Q: The target is a plasmid stabilization system protein from Methanosarcinaceae: MNYEGLFTNAFKKDLKAIKKKHPDNLNKIVDSIENKILNTPFSEDVKQLTCFNYYRFRVGKYRIIFDFEDDNKLLFLAVDIRSSIYEKLRERFNKC

The starting antibody Fv, numbered sequentially along each chain, is: VH: QVELVQSGAEVKKPGESLKISCKGSGYNFALRRIGWVRQAPGKGLEWMGIIRPRDSFIRYSPSFQGQVTISADKSISTAYLQWSSLKASDTAMYYCATLTRLTAKRQYWGQGTLVTVSS VL: DIALTQPASVSGSPGQSITISCTGTSSDVGLSDLVSWYQQHPGKAPKLMIYDVSKRPSGVSNRFSGSKSGNTASLTISGLQAEDEADYYCSSGNEFSPDPVFGGGTKLTVL

Computed backbone of the complex, before any changes:
């Protein structure tokens, strides 16, 4: 089942920051979105986060944060390295 | 097209249990969030919580955490709101709705279920 | 959790225009393009009047318009009619939070 990706402005800014620092990692992240997450968001690399009601997909050291939206759409909310992603979520979403 | 049909009005006594329902049709029930909204007599709209039927993830408003149970049955496209022990303060109109973060054009509301709790 | 602030009541005479305000934070209103307005007559479910700040669903009169400036969204009703007497609620979608945010509601009285 194919999903359509919707990207928040904050997610786009996260991608721009990765492009500046590590452009080869950006390619892996985009490939994971287009060829894995959007094809099936149910692989073993996907885990539901308990506090935020979001899903994470892991790609190397990075975590891609997304959520289900209506009608086979996925909303992409954040991306960062594992050590930074949960603090980014707490600050950005003001929850937990 | 999209329709949310709620169970009928209820008259109950304090301490009784109750489970009301919301059946969705005209869309893929599993893929949309469905929420419950309370409106006490003469008061505003209060969200109570939401469920995503696909994975049964539930988030309650802090005011309602531990006060009600939200659930869904994907096989019959039905969401539920349940009390184990009703209080008089539970007297209200209860709506189900497809409460989406994106365009509200796709938000649909049930007709409401009036719950009256009196001794 | 985060509340949207609306006036408790507004009034106007038939034929006049009135505006109902809805003030929140930058994340709830200022940066959000997902503001909605609902009309509710007594005993009825809320009816969507405006979505995405300024868009009208099919079947909603063009007397209803929505706008946003800063952290305040506004519903304007022109050419007031008796049937417009109702409660009006704003709601904001936040692309980051799964929780809906409602205003406290505004009672519109047509004099």

A: Every structure and every change in binding discussed here is a prediction, not a measurement.

Q: What does heavy-chain Arg32→Trp/Arg101→Tyr do in the first round?

A: It ranks lower than the start. Heavy-chain Arg32 forms a salt bridge with target Asp71, and heavy-chain Arg101 bridges to target Asp67 and Glu69. The variant cannot be placed reliably, but neutral rings presumably suit this acidic patch less well.

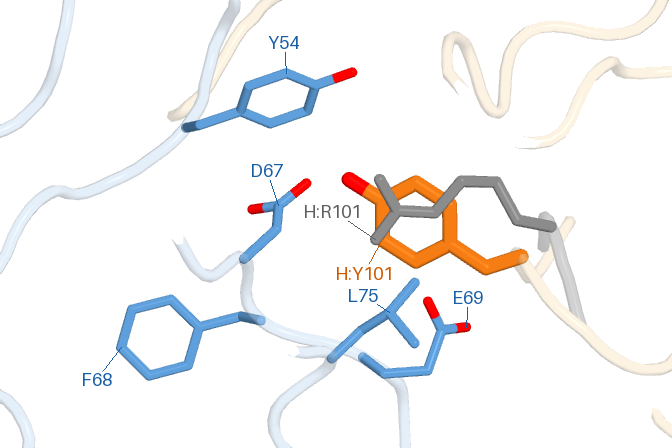
Heavy-chain Arg101→Tyr is laid onto the earlier pose near target Asp67 and Glu69, with the old side chain gray, the new one orange and target residues blue. Dashes in these pictures mark polar contacts in a single prediction; only those that persist from model to model count as bonds in the text.

Q: What about heavy-chain Asp55→Trp/Arg101→Tyr?

A: Computed binding goes down. Besides the arginine's charge, this removes the aspartate that hydrogen-bonds to target Gln48 and Tyr55. Where the new rings sit is uncertain.

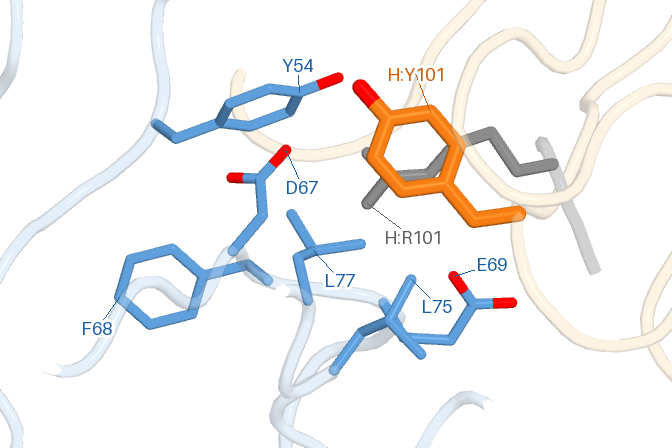
Heavy-chain Arg101→Tyr is shown with target Asp67, Glu69 and Leu75.

Q: And heavy-chain Arg33→Leu/Phe57→His?

A: The ranking is about the same, so the start stays. The arginine only grazes target Phe68, and leucine makes no lasting contact. Histidine keeps the phenylalanine's packing against target Asn53 and adds target Phe52. New contacts also appear elsewhere, without a clear benefit.

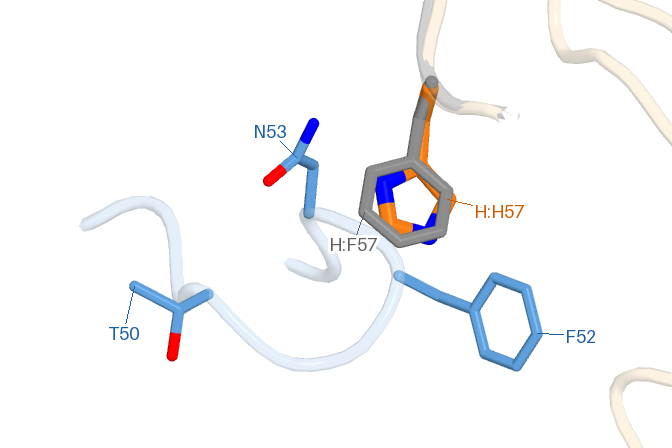
Heavy-chain Phe57→His appears near target Phe52 and Asn53, with the old binder laid onto the new pose.

Q: How does heavy-chain Leu102→Tyr/light-chain Glu95→Tyr fare?

A: Computed binding is essentially unchanged, and neither substitution is kept. The leucine rests against target Glu69 and the glutamate against target Thr8. Neither tyrosine has a dependable position, so contacts cannot explain the tie.

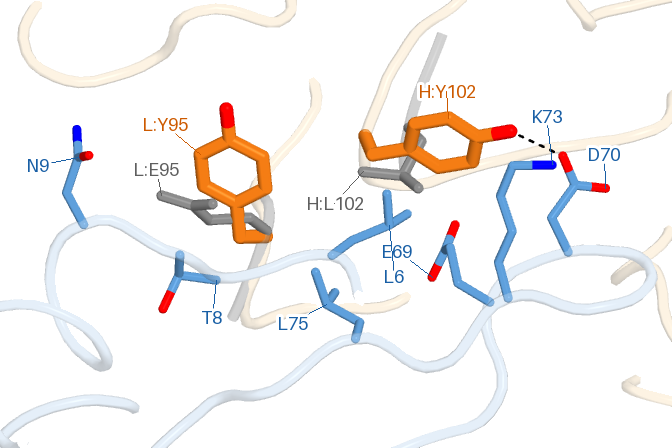
Heavy-chain Leu102→Tyr/light-chain Glu95→Tyr is shown with target Thr8, Glu69 and Leu75.

Q: What happens with heavy-chain Arg32→Asp/Arg106→Phe?

A: The pair is predicted to destabilize the complex. Heavy-chain Arg106 only brushes target Asp70, whereas heavy-chain Arg32 lies against it and pairs with target Asp71. The new geometry is unclear, but those acids would plausibly repel an aspartate.

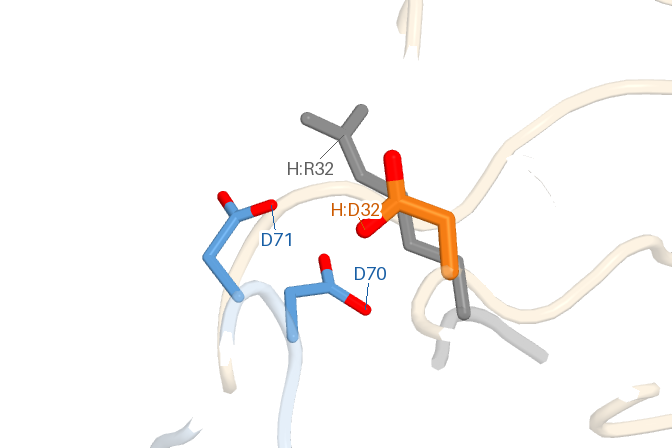
Heavy-chain Arg32→Asp is overlaid on the earlier pose beside target Asp70 and Asp71.

Q: And with heavy-chain Arg106→Asn/light-chain Phe96→Val?

A: That ranks lower. The phenylalanine, in CDR-L3, nestles among target Thr8, Ala10, Arg92 and Phe93. Valine is probably too small to span them, though its placement is unresolved.

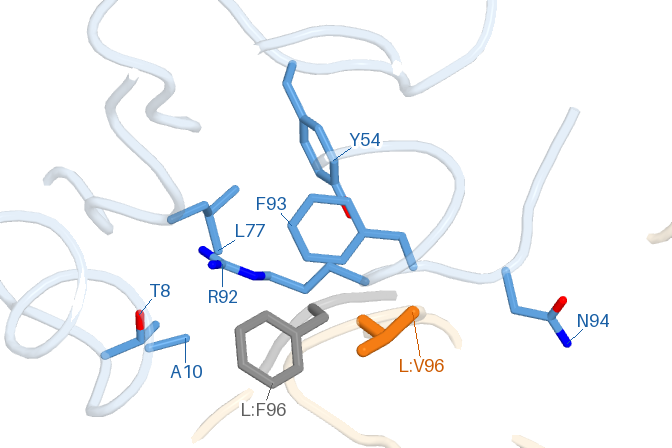
Light-chain Phe96→Val is overlaid on the earlier pose among target Thr8, Ala10, Arg92 and Phe93.

Q: What comes of heavy-chain Arg32→His/Arg101→Trp?

A: It is predicted to diminish binding. No trustworthy pose emerges, but both substitutions remove arginines that pair with the target's acidic stretch, again suggesting that rings cannot replace charge there.

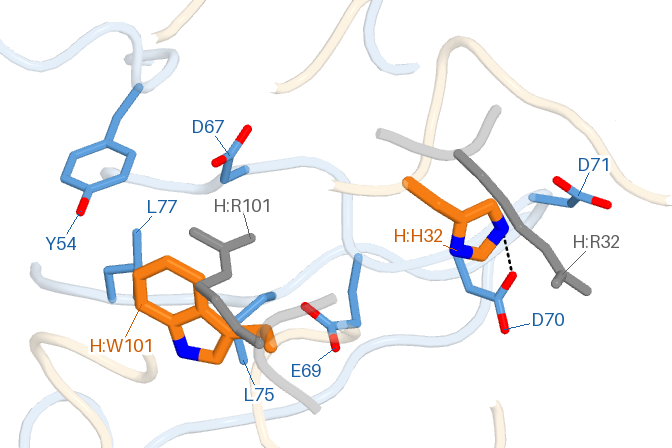
Heavy-chain Arg32→His/Arg101→Trp is shown with target Asp67, Glu69, Asp70 and Asp71.

Q: How about heavy-chain Arg101→Ser/light-chain Glu95→Thr?

A: Computed binding falls. Serine has neither the arginine's charge for target Asp67 and Glu69 nor its length for packing against target Leu75. Whether threonine keeps the glutamate's contact with target Thr8 is unknown, as the pose is uncertain.

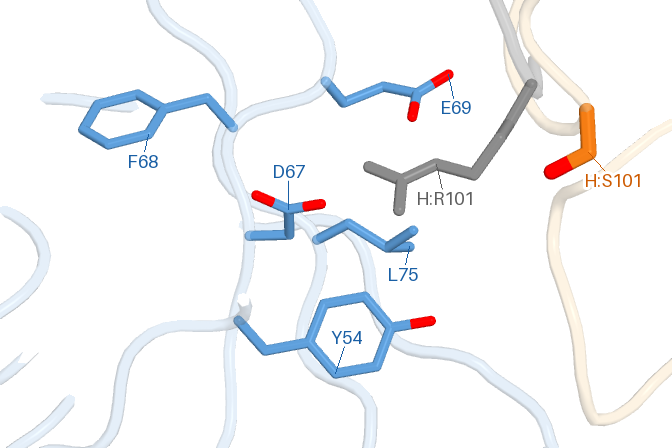
Heavy-chain Arg101→Ser appears beside target Asp67, Glu69 and Leu75.

Q: What does heavy-chain Leu102→Val/light-chain Val29→Gly do?

A: It ranks far higher and becomes the best design so far. Where leucine simply leans on target Glu69, the new valine also hydrogen-bonds to it through its backbone and touches target Leu75. Heavy-chain Arg33 and Arg52 gain contacts with target Asn53, while heavy-chain Arg54 leaves target Phe68.

The shorter side chain may let CDR-H3 settle closer. Light-chain position 29 has no lasting target contact before or after, but could contribute indirectly.

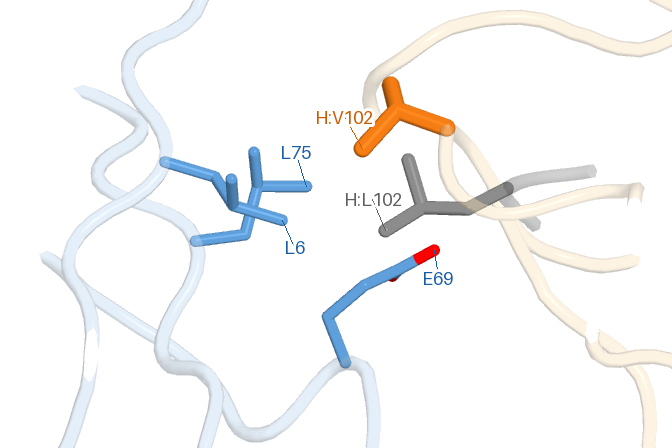
Heavy-chain Leu102→Val is shown with target Leu6, Glu69 and Leu75.

Q: From that design, what about heavy-chain Arg101→Asn/light-chain Phe96→Ile?

A: Computed binding drops sharply. Asparagine cannot form the arginine's salt bridges, and isoleucine lacks the ring that now meets target Ala10, Leu77, Arg92 and Phe93. Either loss could matter, and the new contacts cannot be assigned.

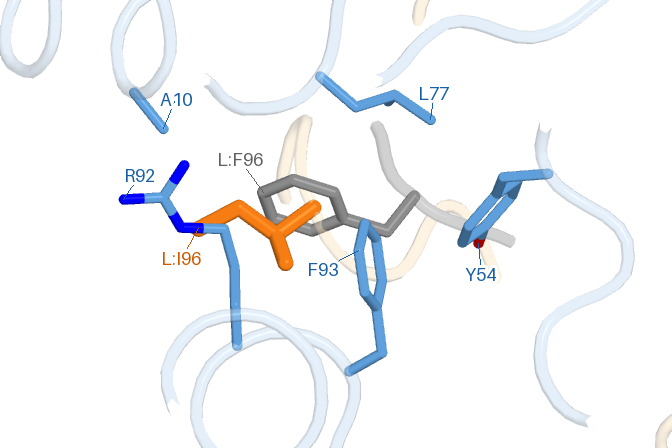
Light-chain Phe96→Ile appears among target Ala10, Leu77, Arg92 and Phe93.

Q: And heavy-chain Leu31→Phe/light-chain Glu95→Ser?

A: This ranks far lower. Phenylalanine touches target Phe68 as leucine does, but serine gives up the glutamate's packing against target Thr8 and its hydrogen bond to the target Asn9 backbone. The recently gained contacts with target Asn53 also vanish while others form at target Phe52, suggesting a shifted fit.

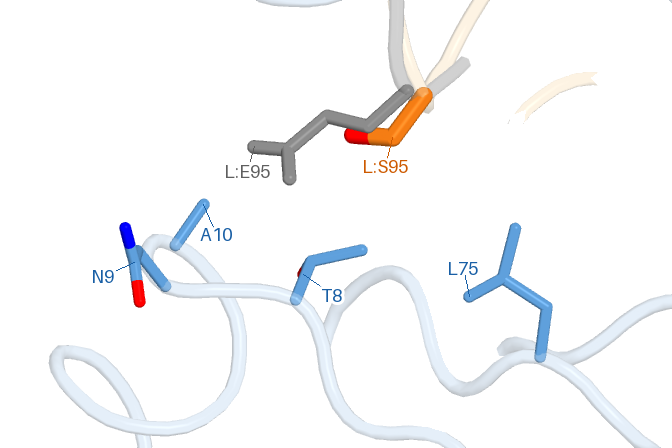
Light-chain Glu95→Ser is shown with target Thr8 and Asn9.

Q: Where does heavy-chain Arg33→Tyr/Arg106→Ser land?

A: It is predicted to destabilize the complex greatly. In the best design so far, heavy-chain Arg33 engages target Asp67 and the Asn53 backbone, while heavy-chain Arg106 pairs with target Asp70 and Asp71. The variant's pose is unsettled, but these once marginal arginines now seem to supply useful charge.

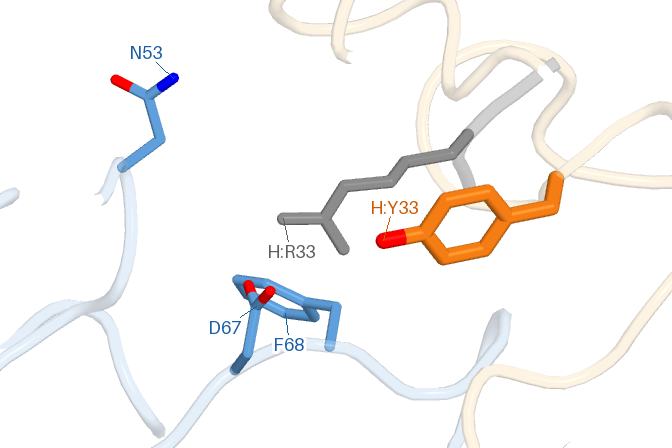
Heavy-chain Arg33→Tyr appears beside target Asn53, Asp67 and Phe68.

Q: What about heavy-chain Thr103→Leu/light-chain Phe96→Tyr?

A: The pair is predicted to boost binding, and both are carried forward. Leucine loses threonine's side-chain hydrogen bond to target Glu69, keeps the backbone one, and reaches target Leu6, Asp70 and Lys73. Tyrosine retains most of the ring's packing and adds hydrogen bonds to target Thr8 and the Leu77 backbone. The wider packing, the added hydroxyl or both could be responsible.

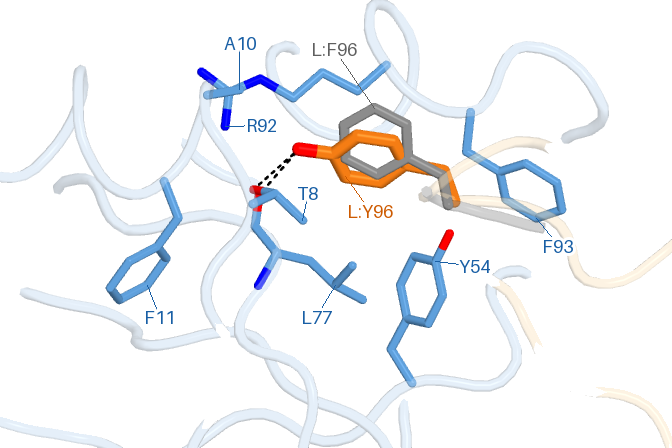
Light-chain Phe96→Tyr is shown with target Thr8, Leu77, Arg92 and Phe93.

Q: How does heavy-chain Arg59→Tyr/light-chain Glu95→Thr compare with that design?

A: It ranks much lower. The arginine only skims target Phe93, and the glutamate rests on target Thr8. Without a reliable new pose, these modest contacts leave so large a drop unexplained.

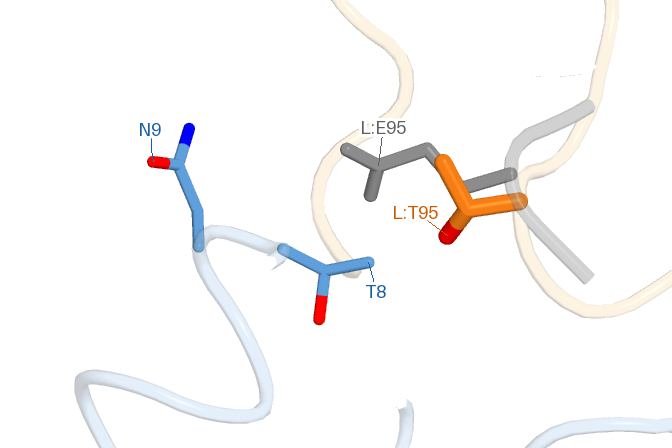
Light-chain Glu95→Thr appears beside target Thr8 and Asn9.

Q: And heavy-chain Arg52→Lys/Arg54→Leu?

A: Computed binding goes up, making this the best design so far. Lysine preserves the salt bridge to target Asp67 and the bond to the target Asn53 backbone. It also hydrogen-bonds to target Tyr55, as heavy-chain Asp55 now does. Leucine gives up its predecessor's packing against target Phe42 and hardly meets the target. Lysine may fit this polar cluster better, though neither substitution is isolated.

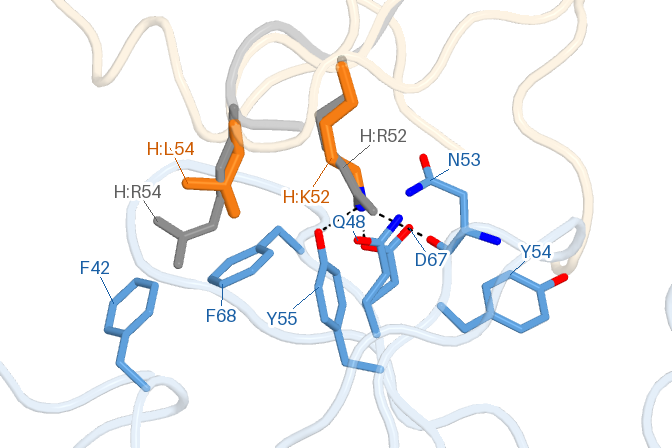
Heavy-chain Arg52→Lys/Arg54→Leu is shown with target Phe42, Asn53, Tyr55 and Asp67.

Q: What does heavy-chain Arg59→Ile/light-chain Tyr96→Ile do?

A: It is predicted to diminish binding greatly. Replacing the arginine removes a like charge near target Lys95, but replacing the tyrosine forfeits packing and hydrogen bonds at target Thr8 and Leu77. The heavy-chain hydrogen bonds to target Tyr55 disappear too. These losses probably outweigh any relief from repulsion.

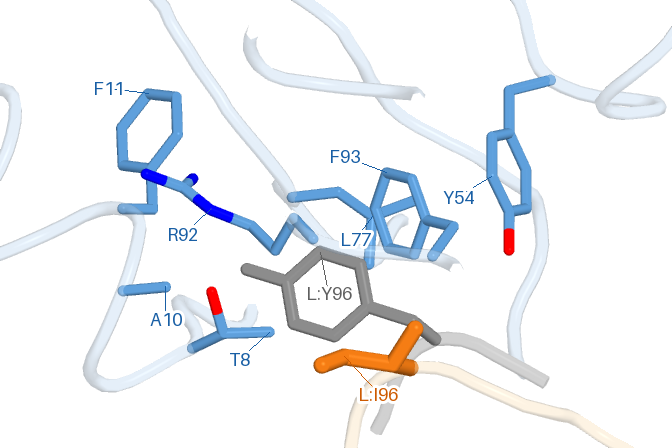
Light-chain Tyr96→Ile appears among target Thr8, Leu77, Arg92 and Phe93.

Q: Which design ranks highest overall?

A: The one with heavy-chain Arg52→Lys/Arg54→Leu/Leu102→Val/Thr103→Leu and light-chain Val29→Gly/Phe96→Tyr, which ranks far above the start: VH: QVELVQSGAEVKKPGESLKISCKGSGYNFALRRIGWVRQAPGKGLEWMGIIKPLDSFIRYSPSFQGQVTISADKSISTAYLQWSSLKASDTAMYYCATLTRVLAKRQYWGQGTLVTVSS VL: DIALTQPASVSGSPGQSITISCTGTSSDGGLSDLVSWYQQHPGKAPKLMIYDVSKRPSGVSNRFSGSKSGNTASLTISGLQAEDEADYYCSSGNEYSPDPVFGGGTKLTVL

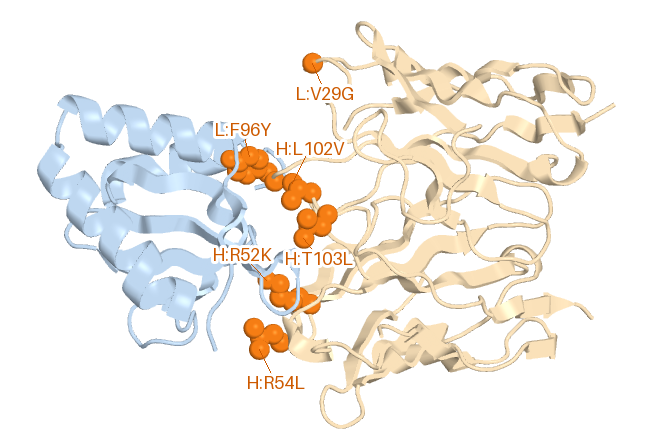
The final complex shows the target in pale blue and the binder in pale orange, with side chains that differ from the start as orange spheres.

Q: What does this target want from a binder?

A: The predictions favor positive charge facing target Asp67, Glu69 and Asp70, supplied by heavy-chain Arg32, Arg33, Lys52, Arg101 and Arg106. They favor aliphatic side chains at heavy-chain Val102 and Leu103, whose backbones bond to target Glu69, and polar partners for target Asn53 and Tyr55 at heavy-chain Lys52 and Asp55. Light-chain position 96 appears to need an aromatic ring, with tyrosine also bonding to target Thr8 and Leu77.

They disfavor neutral replacements for heavy-chain Arg101, an acid at heavy-chain 32, valine or isoleucine at light-chain 96, and serine or threonine at light-chain 95. Because every round pairs two substitutions, each single-position preference remains an inference.